Researcher: An arginine on the target, a DUF2513 domain-containing protein from Alphaproteobacteria, forms a salt bridge with the starting 77-residue minibinder and lies against two of its helices.

The target sequence is MKRDDEYIRQLLLDLEASEETDLVSTLLISSDEEQEKQYYHLQLLCDAALMKEVQTGVFRMTNQGHDFVSAIRSDTVWKKTKTGAGKLGGVSLEILRDIATAYIKDEVKKVLGISLP

The starting binder is SSEEKLEQTLVDDLYAPLKPYLPGMSEKEAREMIRRVVQKEMREAIEKGEKLSFDNLFMKALKAVLKEIGKLRKANQ

Predicted structure:
């Protein structure tokens, strides 16, 4: 199953907007394709430290996950991020976050005329 | 309210990446300045009959906050 970055973005946005702090997701013999897709992407998010499995099948968003959501909540920033990632032939979630952050820093440079960390 | 949540999300999402560019301000002062800019942009959108869109407001407020930062930096030189 290929990583679906639009799915990841929407999953994180929905989780942060919800009143729930944890997401329960486990694979069972009766699991359908949507549950399999969700569990796979939760594992990828844990690999990137954007989520943490606090108990078997129980996931929460990390502080880095919240920062990632903040960086990609803007459709304009997200579109530029995905375009930039596509030029590199696909990238890790960590690099995707760094690209999203870079667009904000570029705007700072355009308006202030300086490069800052 | 949904407008209050939108305002707070805009303030949070603007403060975090801009914090390094605000060395002379406390967090409270920075968030208050950003909130005033966000509120102004929201009022202008409502007056024009525009729908409140996070993406559009974020980009406008980002540019407006950066202009305020630029003024503060020049005043300190």
């Amino acid at each position: 199953m290929k990583r679906d970055d639009e799915y990841i973005r929407q999953l994180l946005l929905d989780l942060e907007a919800s009143e729930e702090t944890d997401l329960v997701s486990t694979l069972l013999i009766s699991s359908d394709e949507e549950q399999e897709k969700q569990y796979y992407h939760l594992q990828l998010l844990c690999d990137a430290a954007l989520m943490k499995e606090v108990q078997t099948g129980v996931f929460r968003m990390t502080n880095q996950g919240h920062d990632f959501v903040s960086a990609i909540r803007s459709d304009t920033v997200w579109k530029k991020t995905k375009t930039g990632a596509g030029k590199l032939g696909g990238v890790s979630l960590e690099i995707l976050r760094d690209i999203a952050t870079a667009y904000i820093k570029d705007e700072v440079k355009k308006v202030l005329g300086i490069s800052l960390p | 309210s949904s407008e209050e949540k939108l305002e707070q999300t805009l303030v949070d999402d603007l403060y975090a990446p801009l914090k390094p560019y605000l060395p002379g301000m406390s967090e409270k002062e920075a968030r208050e300045m950003i909130r005033r800019v966000v509120q102004k942009e929201m009022r202008e959108a409502i007056e024009k009959g525009e729908k409140l869109s996070f993406d559009n407001l974020f980009m406008k407020a980002l540019k407006a906050v950066l202009k305020e930062i630029g003024k503060l930096r020049k005043a300190n030189q």

How do they meet?

Modeller: All structures and outcomes here are computed predictions, not assay results. Binder helices 1 and 3 face the target. Binder D13 pairs with that arginine, R73, while binder P17, Y21, F58 and L66 cover a hydrophobic stretch that includes target I104, V108, V111 and L112.

Researcher: After D55K, does the binder hold the target more or less avidly?

Modeller: Less avidly, the prediction suggests. On helix 3, D55 hydrogen-bonds to target S74 and T76 and to the backbone of D75 and T76. Lysine cannot accept hydrogen bonds, which may matter, but the mutant has no reliable placement. The start remains the parent sequence.

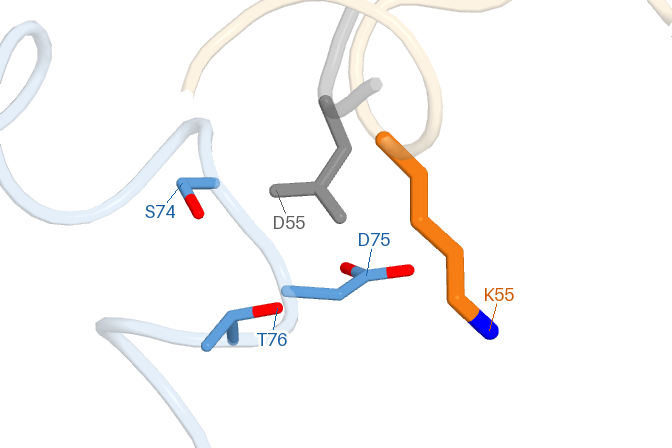
D55K beside target S74, D75 and T76, with the old side chain gray, the new one orange and target residues blue. Throughout, dashed lines are the polar contacts of just the one model drawn; a bond that most other predictions lack is treated as absent in the text.

Researcher: Does the Q8E mutant bind more tightly than the parent sequence?

Modeller: No, about as tightly in the model, so it is not kept. Q8, on helix 1, has no steady target contact to lose, though the mutant's pose is uncertain.

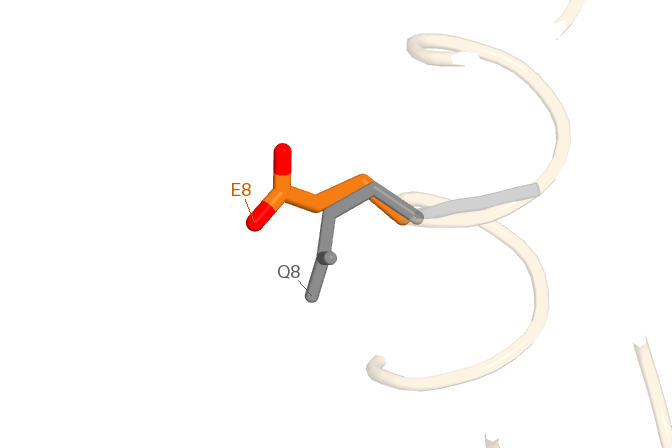
Q8E, with no target residue close enough to draw.

Researcher: How does T9E fare?

Modeller: It is predicted to fare worse. T9, on helix 1, rests against target R73. Glutamate might seem a natural partner for arginine, but no dependable pose emerges to explain the decline.

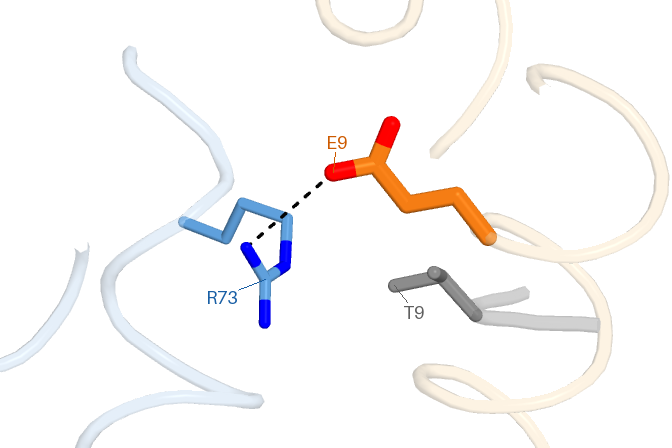
T9E beside target R73.

Researcher: Would you call Y21M/I69W a stronger or weaker binder?

Modeller: Weaker, as computed. Y21 on helix 1 touches target V108 and L116, while I69 on helix 3 only grazes target L112. The mutant's placement is unclear, and neither mutation can be blamed alone.

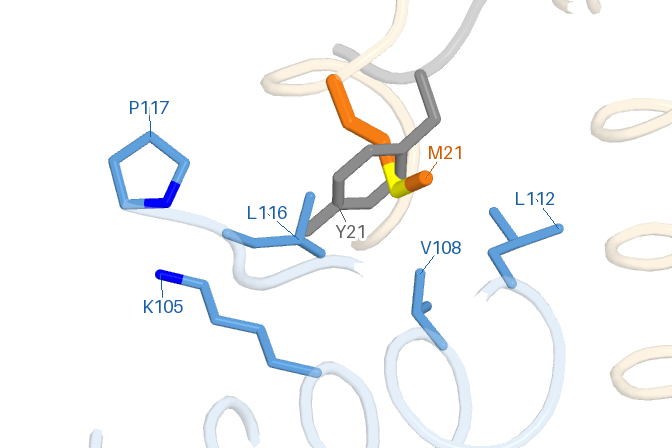
Y21M among target K105, V108, L112, L116 and P117.

Researcher: After F54Y, is binding more or less avid?

Modeller: More avid, by prediction, and this becomes the parent sequence. Either ring, on helix 3, lies against target R73 and S74. A hydroxyl may suit that polar patch, but binder D55 loses hydrogen bonds as binder K63 gains contact with target E107, so the cause is unclear.

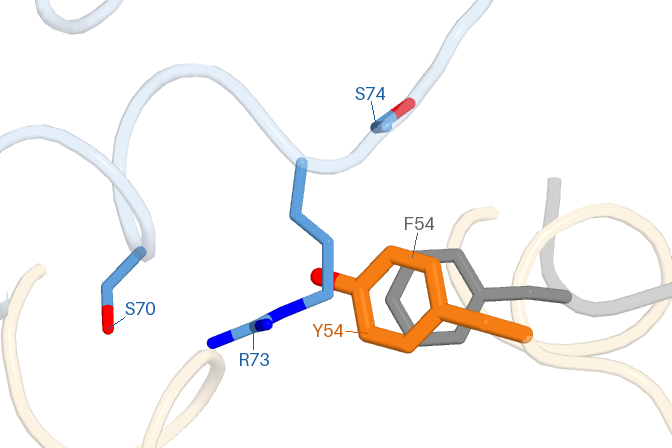
F54Y beside target S70, R73 and S74.

Researcher: Does K40R bind more tightly than this new parent sequence?

Modeller: No, predicted binding is about the same. Neither side chain engages the target steadily from helix 2, and K40 stays.

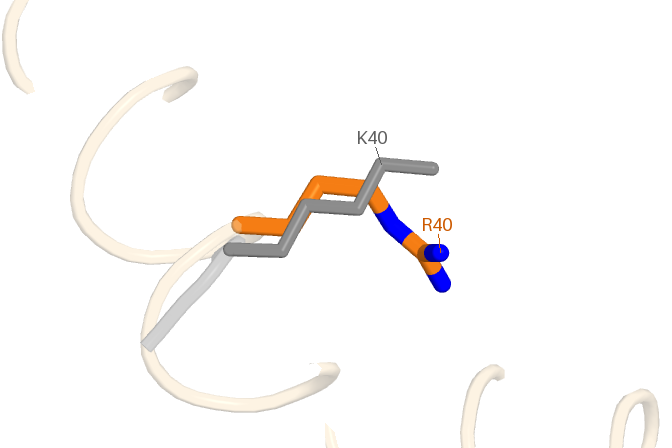
K40R, with no target residue within drawing range.

Researcher: How does K63H/L66A compare?

Modeller: It fares far better in the model, and both helix 3 mutations are carried forward. K63 simply leans on target E107, whereas H63 hydrogen-bonds to it and touches V111. A66 keeps leucine's contacts with target V108 and V111 but drops E107. Binder L18 and L62 now reach target V108, perhaps because the helices settle closer. This pair alone cannot show which mutation is responsible.

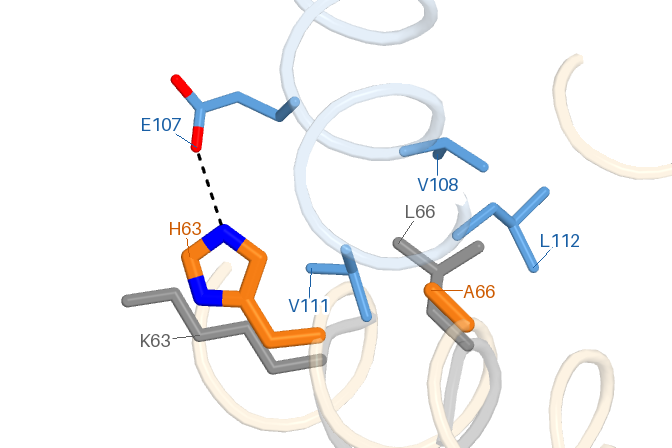
K63H/L66A facing target E107, V108, V111 and L112.

Researcher: Would L62F make a stronger or weaker binder?

Modeller: A far weaker one, as predicted. L62, on helix 3, sits against target I104 and V108. Phenylalanine keeps both and adds target E107, but the rigid ring probably fits the space poorly.

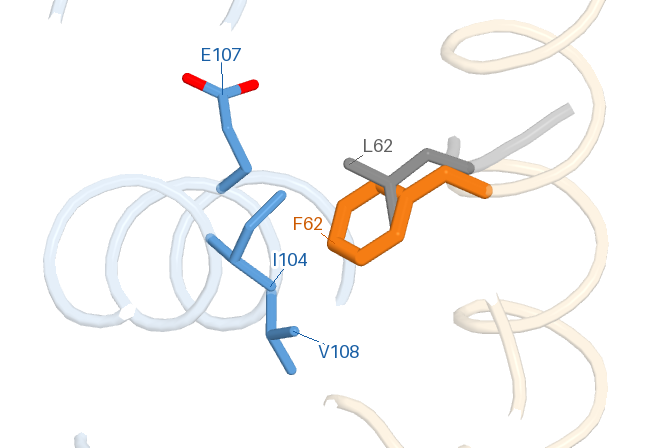
L62F against target I104, E107 and V108.

Researcher: After Y21V, does the binder hold on more or less avidly?

Modeller: Apparently neither; modelled binding looks unchanged, and the parent sequence stands. Tyrosine here touches target V108 and L112, while valine touches L116, possibly trading one hydrophobic contact area for another.

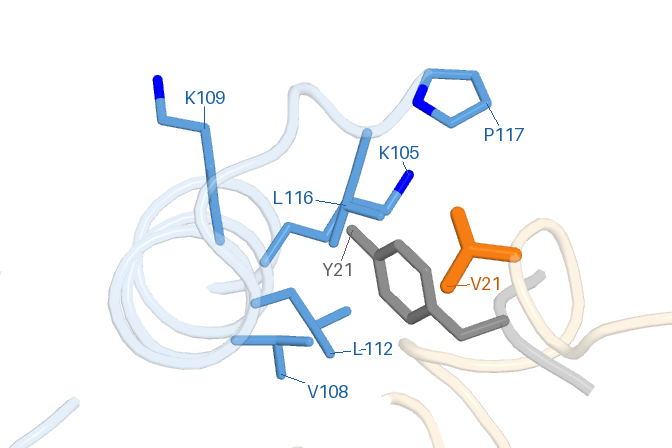
Y21V among target K105, V108, K109, L112, L116 and P117.

Researcher: Does F58G bind more tightly than the parent sequence?

Modeller: No, it is expected to bind far less tightly. F58, on helix 3, lies against target S74. Glycine removes the side chain and tends to loosen helices, either of which could explain why the mutant finds no convincing pose.

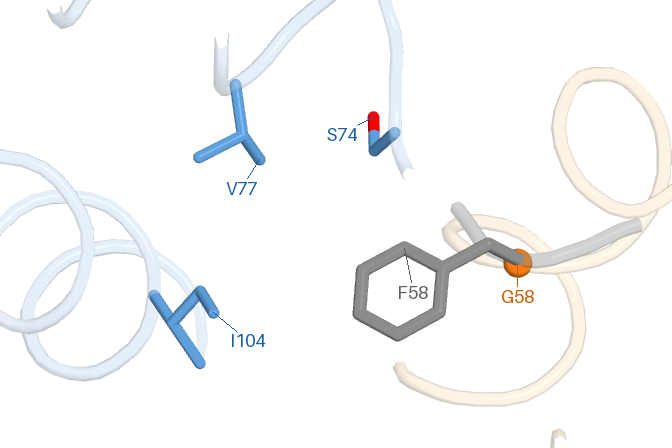
F58G near target S74, V77 and I104.

Researcher: How does A66M fare?

Modeller: Far worse, by prediction. Methionine retains target V108 and V111 and adds E107, but binder L18, M59 and L62 lose contact with target V108, E107 and I104, respectively. The longer side chain may prop the surfaces apart, consistent with the earlier gain when leucine gives way to alanine.

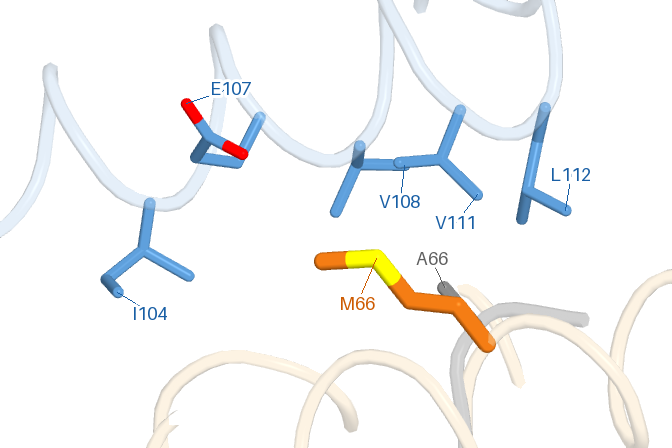
A66M facing target I104, E107, V108, V111 and L112.

Researcher: Would you call F58V/M59E stronger or weaker?

Modeller: Far weaker in the model. In the parent sequence, F58 meets target S74, and its neighbour M59 spans target T76 and E107. Losing the ring or placing an acid near target E107 could each hurt, but the pose is uncertain and the effects cannot be separated.

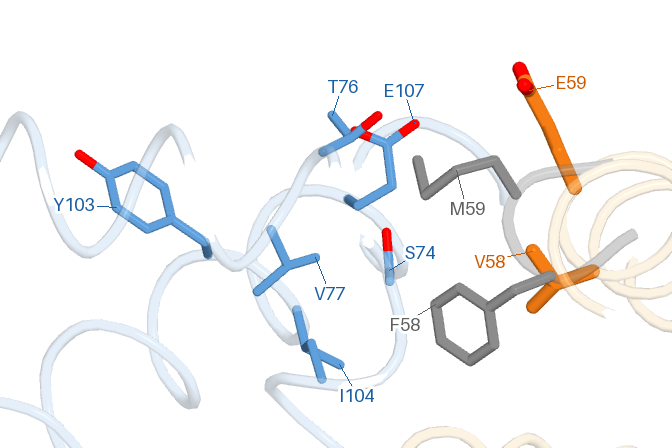
F58V/M59E near target S74, T76, V77, Y103, I104 and E107.

Researcher: After F58S, is binding more or less avid?

Modeller: Far less avid, the prediction suggests. Serine only brushes target S74, where the ring rests, and binder L62 loses target I104. Together with the glycine result, this suggests that position 58 needs hydrophobic bulk.

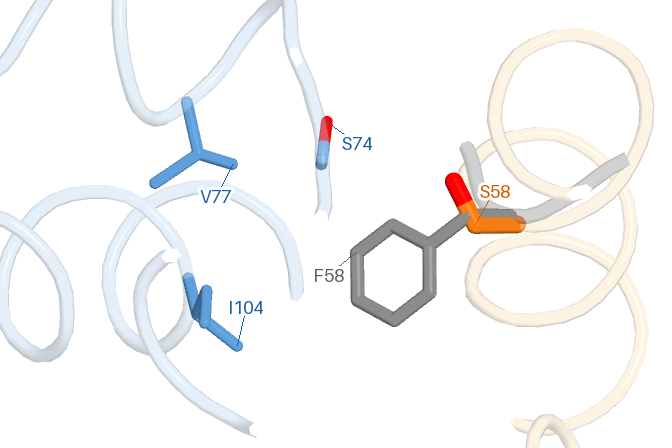
F58S near target S74, V77 and I104.

Researcher: Does Y21F bind more tightly than the parent sequence?

Modeller: Yes, more tightly as computed, and it is carried forward. Phenylalanine keeps target V108 and L112 and adds K105 and K109, while binder F58 regains target I104. Without its hydroxyl, the ring may nestle better among the hydrophobic side chains and the lysines' hydrocarbon stems.

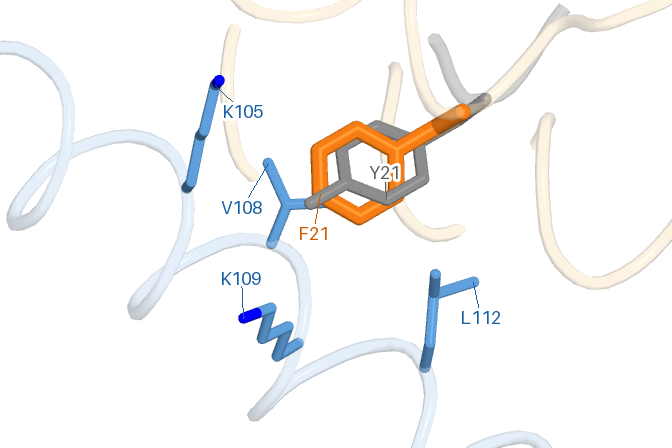
Y21F among target K105, V108, K109 and L112.

Researcher: How does I69F compare?

Modeller: It is predicted to fare worse. Both side chains touch target L112, but binder F58 loses target V77, and binder K74 loses its hydrogen bond to the backbone of target S115. A ring here may nudge helix 3 out of place.

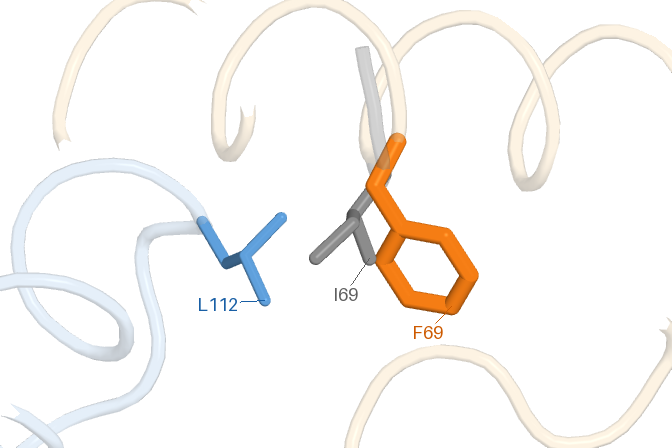
I69F beside target L112.

Researcher: Would H63L make a stronger or weaker binder?

Modeller: Neither; predicted binding is comparable, and H63 stays. Leucine only skims target E107 and V111 and cannot form histidine's hydrogen bond to E107. That bond therefore seems dispensable, which points toward A66 in the earlier paired gain, although removing lysine could also contribute.

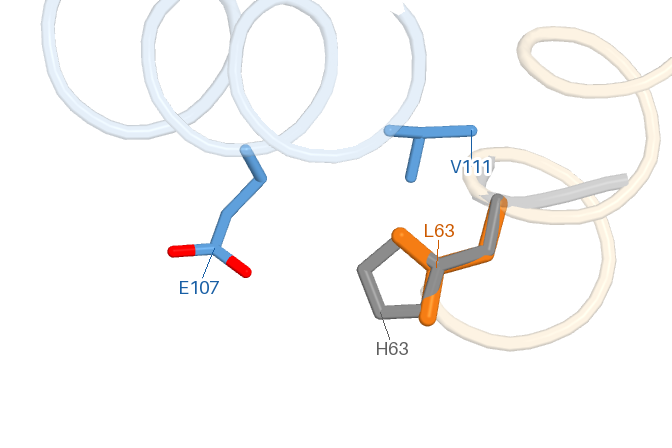
H63L beside target E107 and V111.

Researcher: After P17L, does the binder hold the target more or less avidly?

Modeller: Less avidly, as modelled. P17, on helix 1, touches target I104. Leucine also reaches target S70 and A71, but binder F21 loses target K109 and L112, and binder F58 loses target V77. The extra bulk seems to cost packing elsewhere.

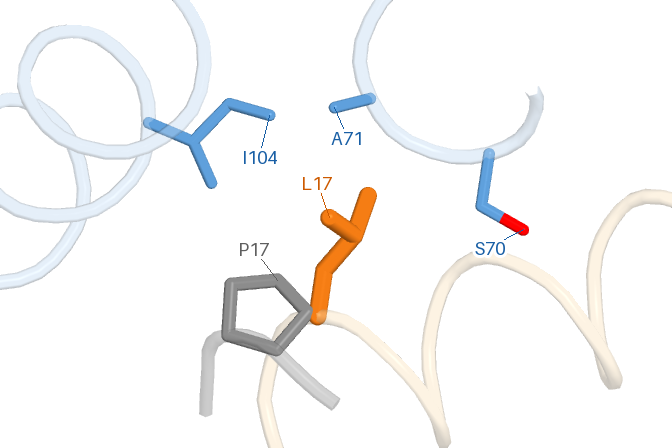
P17L near target S70, A71 and I104.

Researcher: Which design comes out best overall?

Modeller: The one carrying Y21F/F54Y/K63H/L66A, predicted to bind far better than the start, with a confidently modelled interface.

Its sequence is SSEEKLEQTLVDDLYAPLKPFLPGMSEKEAREMIRRVVQKEMREAIEKGEKLSYDNLFMKALHAVAKEIGKLRKANQ

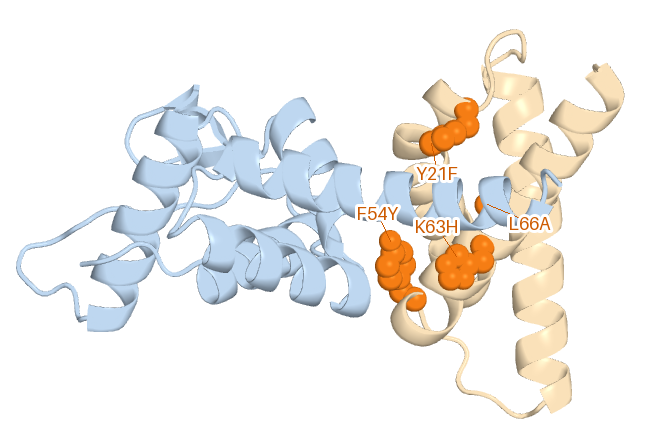
The whole final complex, with the target pale blue, the binder pale orange and side chains that differ from the start as orange spheres.

Researcher: What does this target want from a binder?

Modeller: The predictions favor a closely fitted hydrophobic face over target I104, V108, V111 and L112. On the binder, that means phenylalanine at 21 and 58, leucine at 62 and a small alanine at 66, flanked by P17 and I69. Position 63 accepts histidine or leucine.

At the polar patch from target S70 to T76, they favor tyrosine at binder position 54 and keeping T9 and D55. Binder D13 retains its salt bridge to target R73, though no mutant tests it.

They disfavor shrinking binder position 58, glutamate at 9, lysine at 55, and extra bulk at 17, 62, 66 or 69. On this surface, a side chain that touches more of the target can still worsen the predicted fit of the whole binder.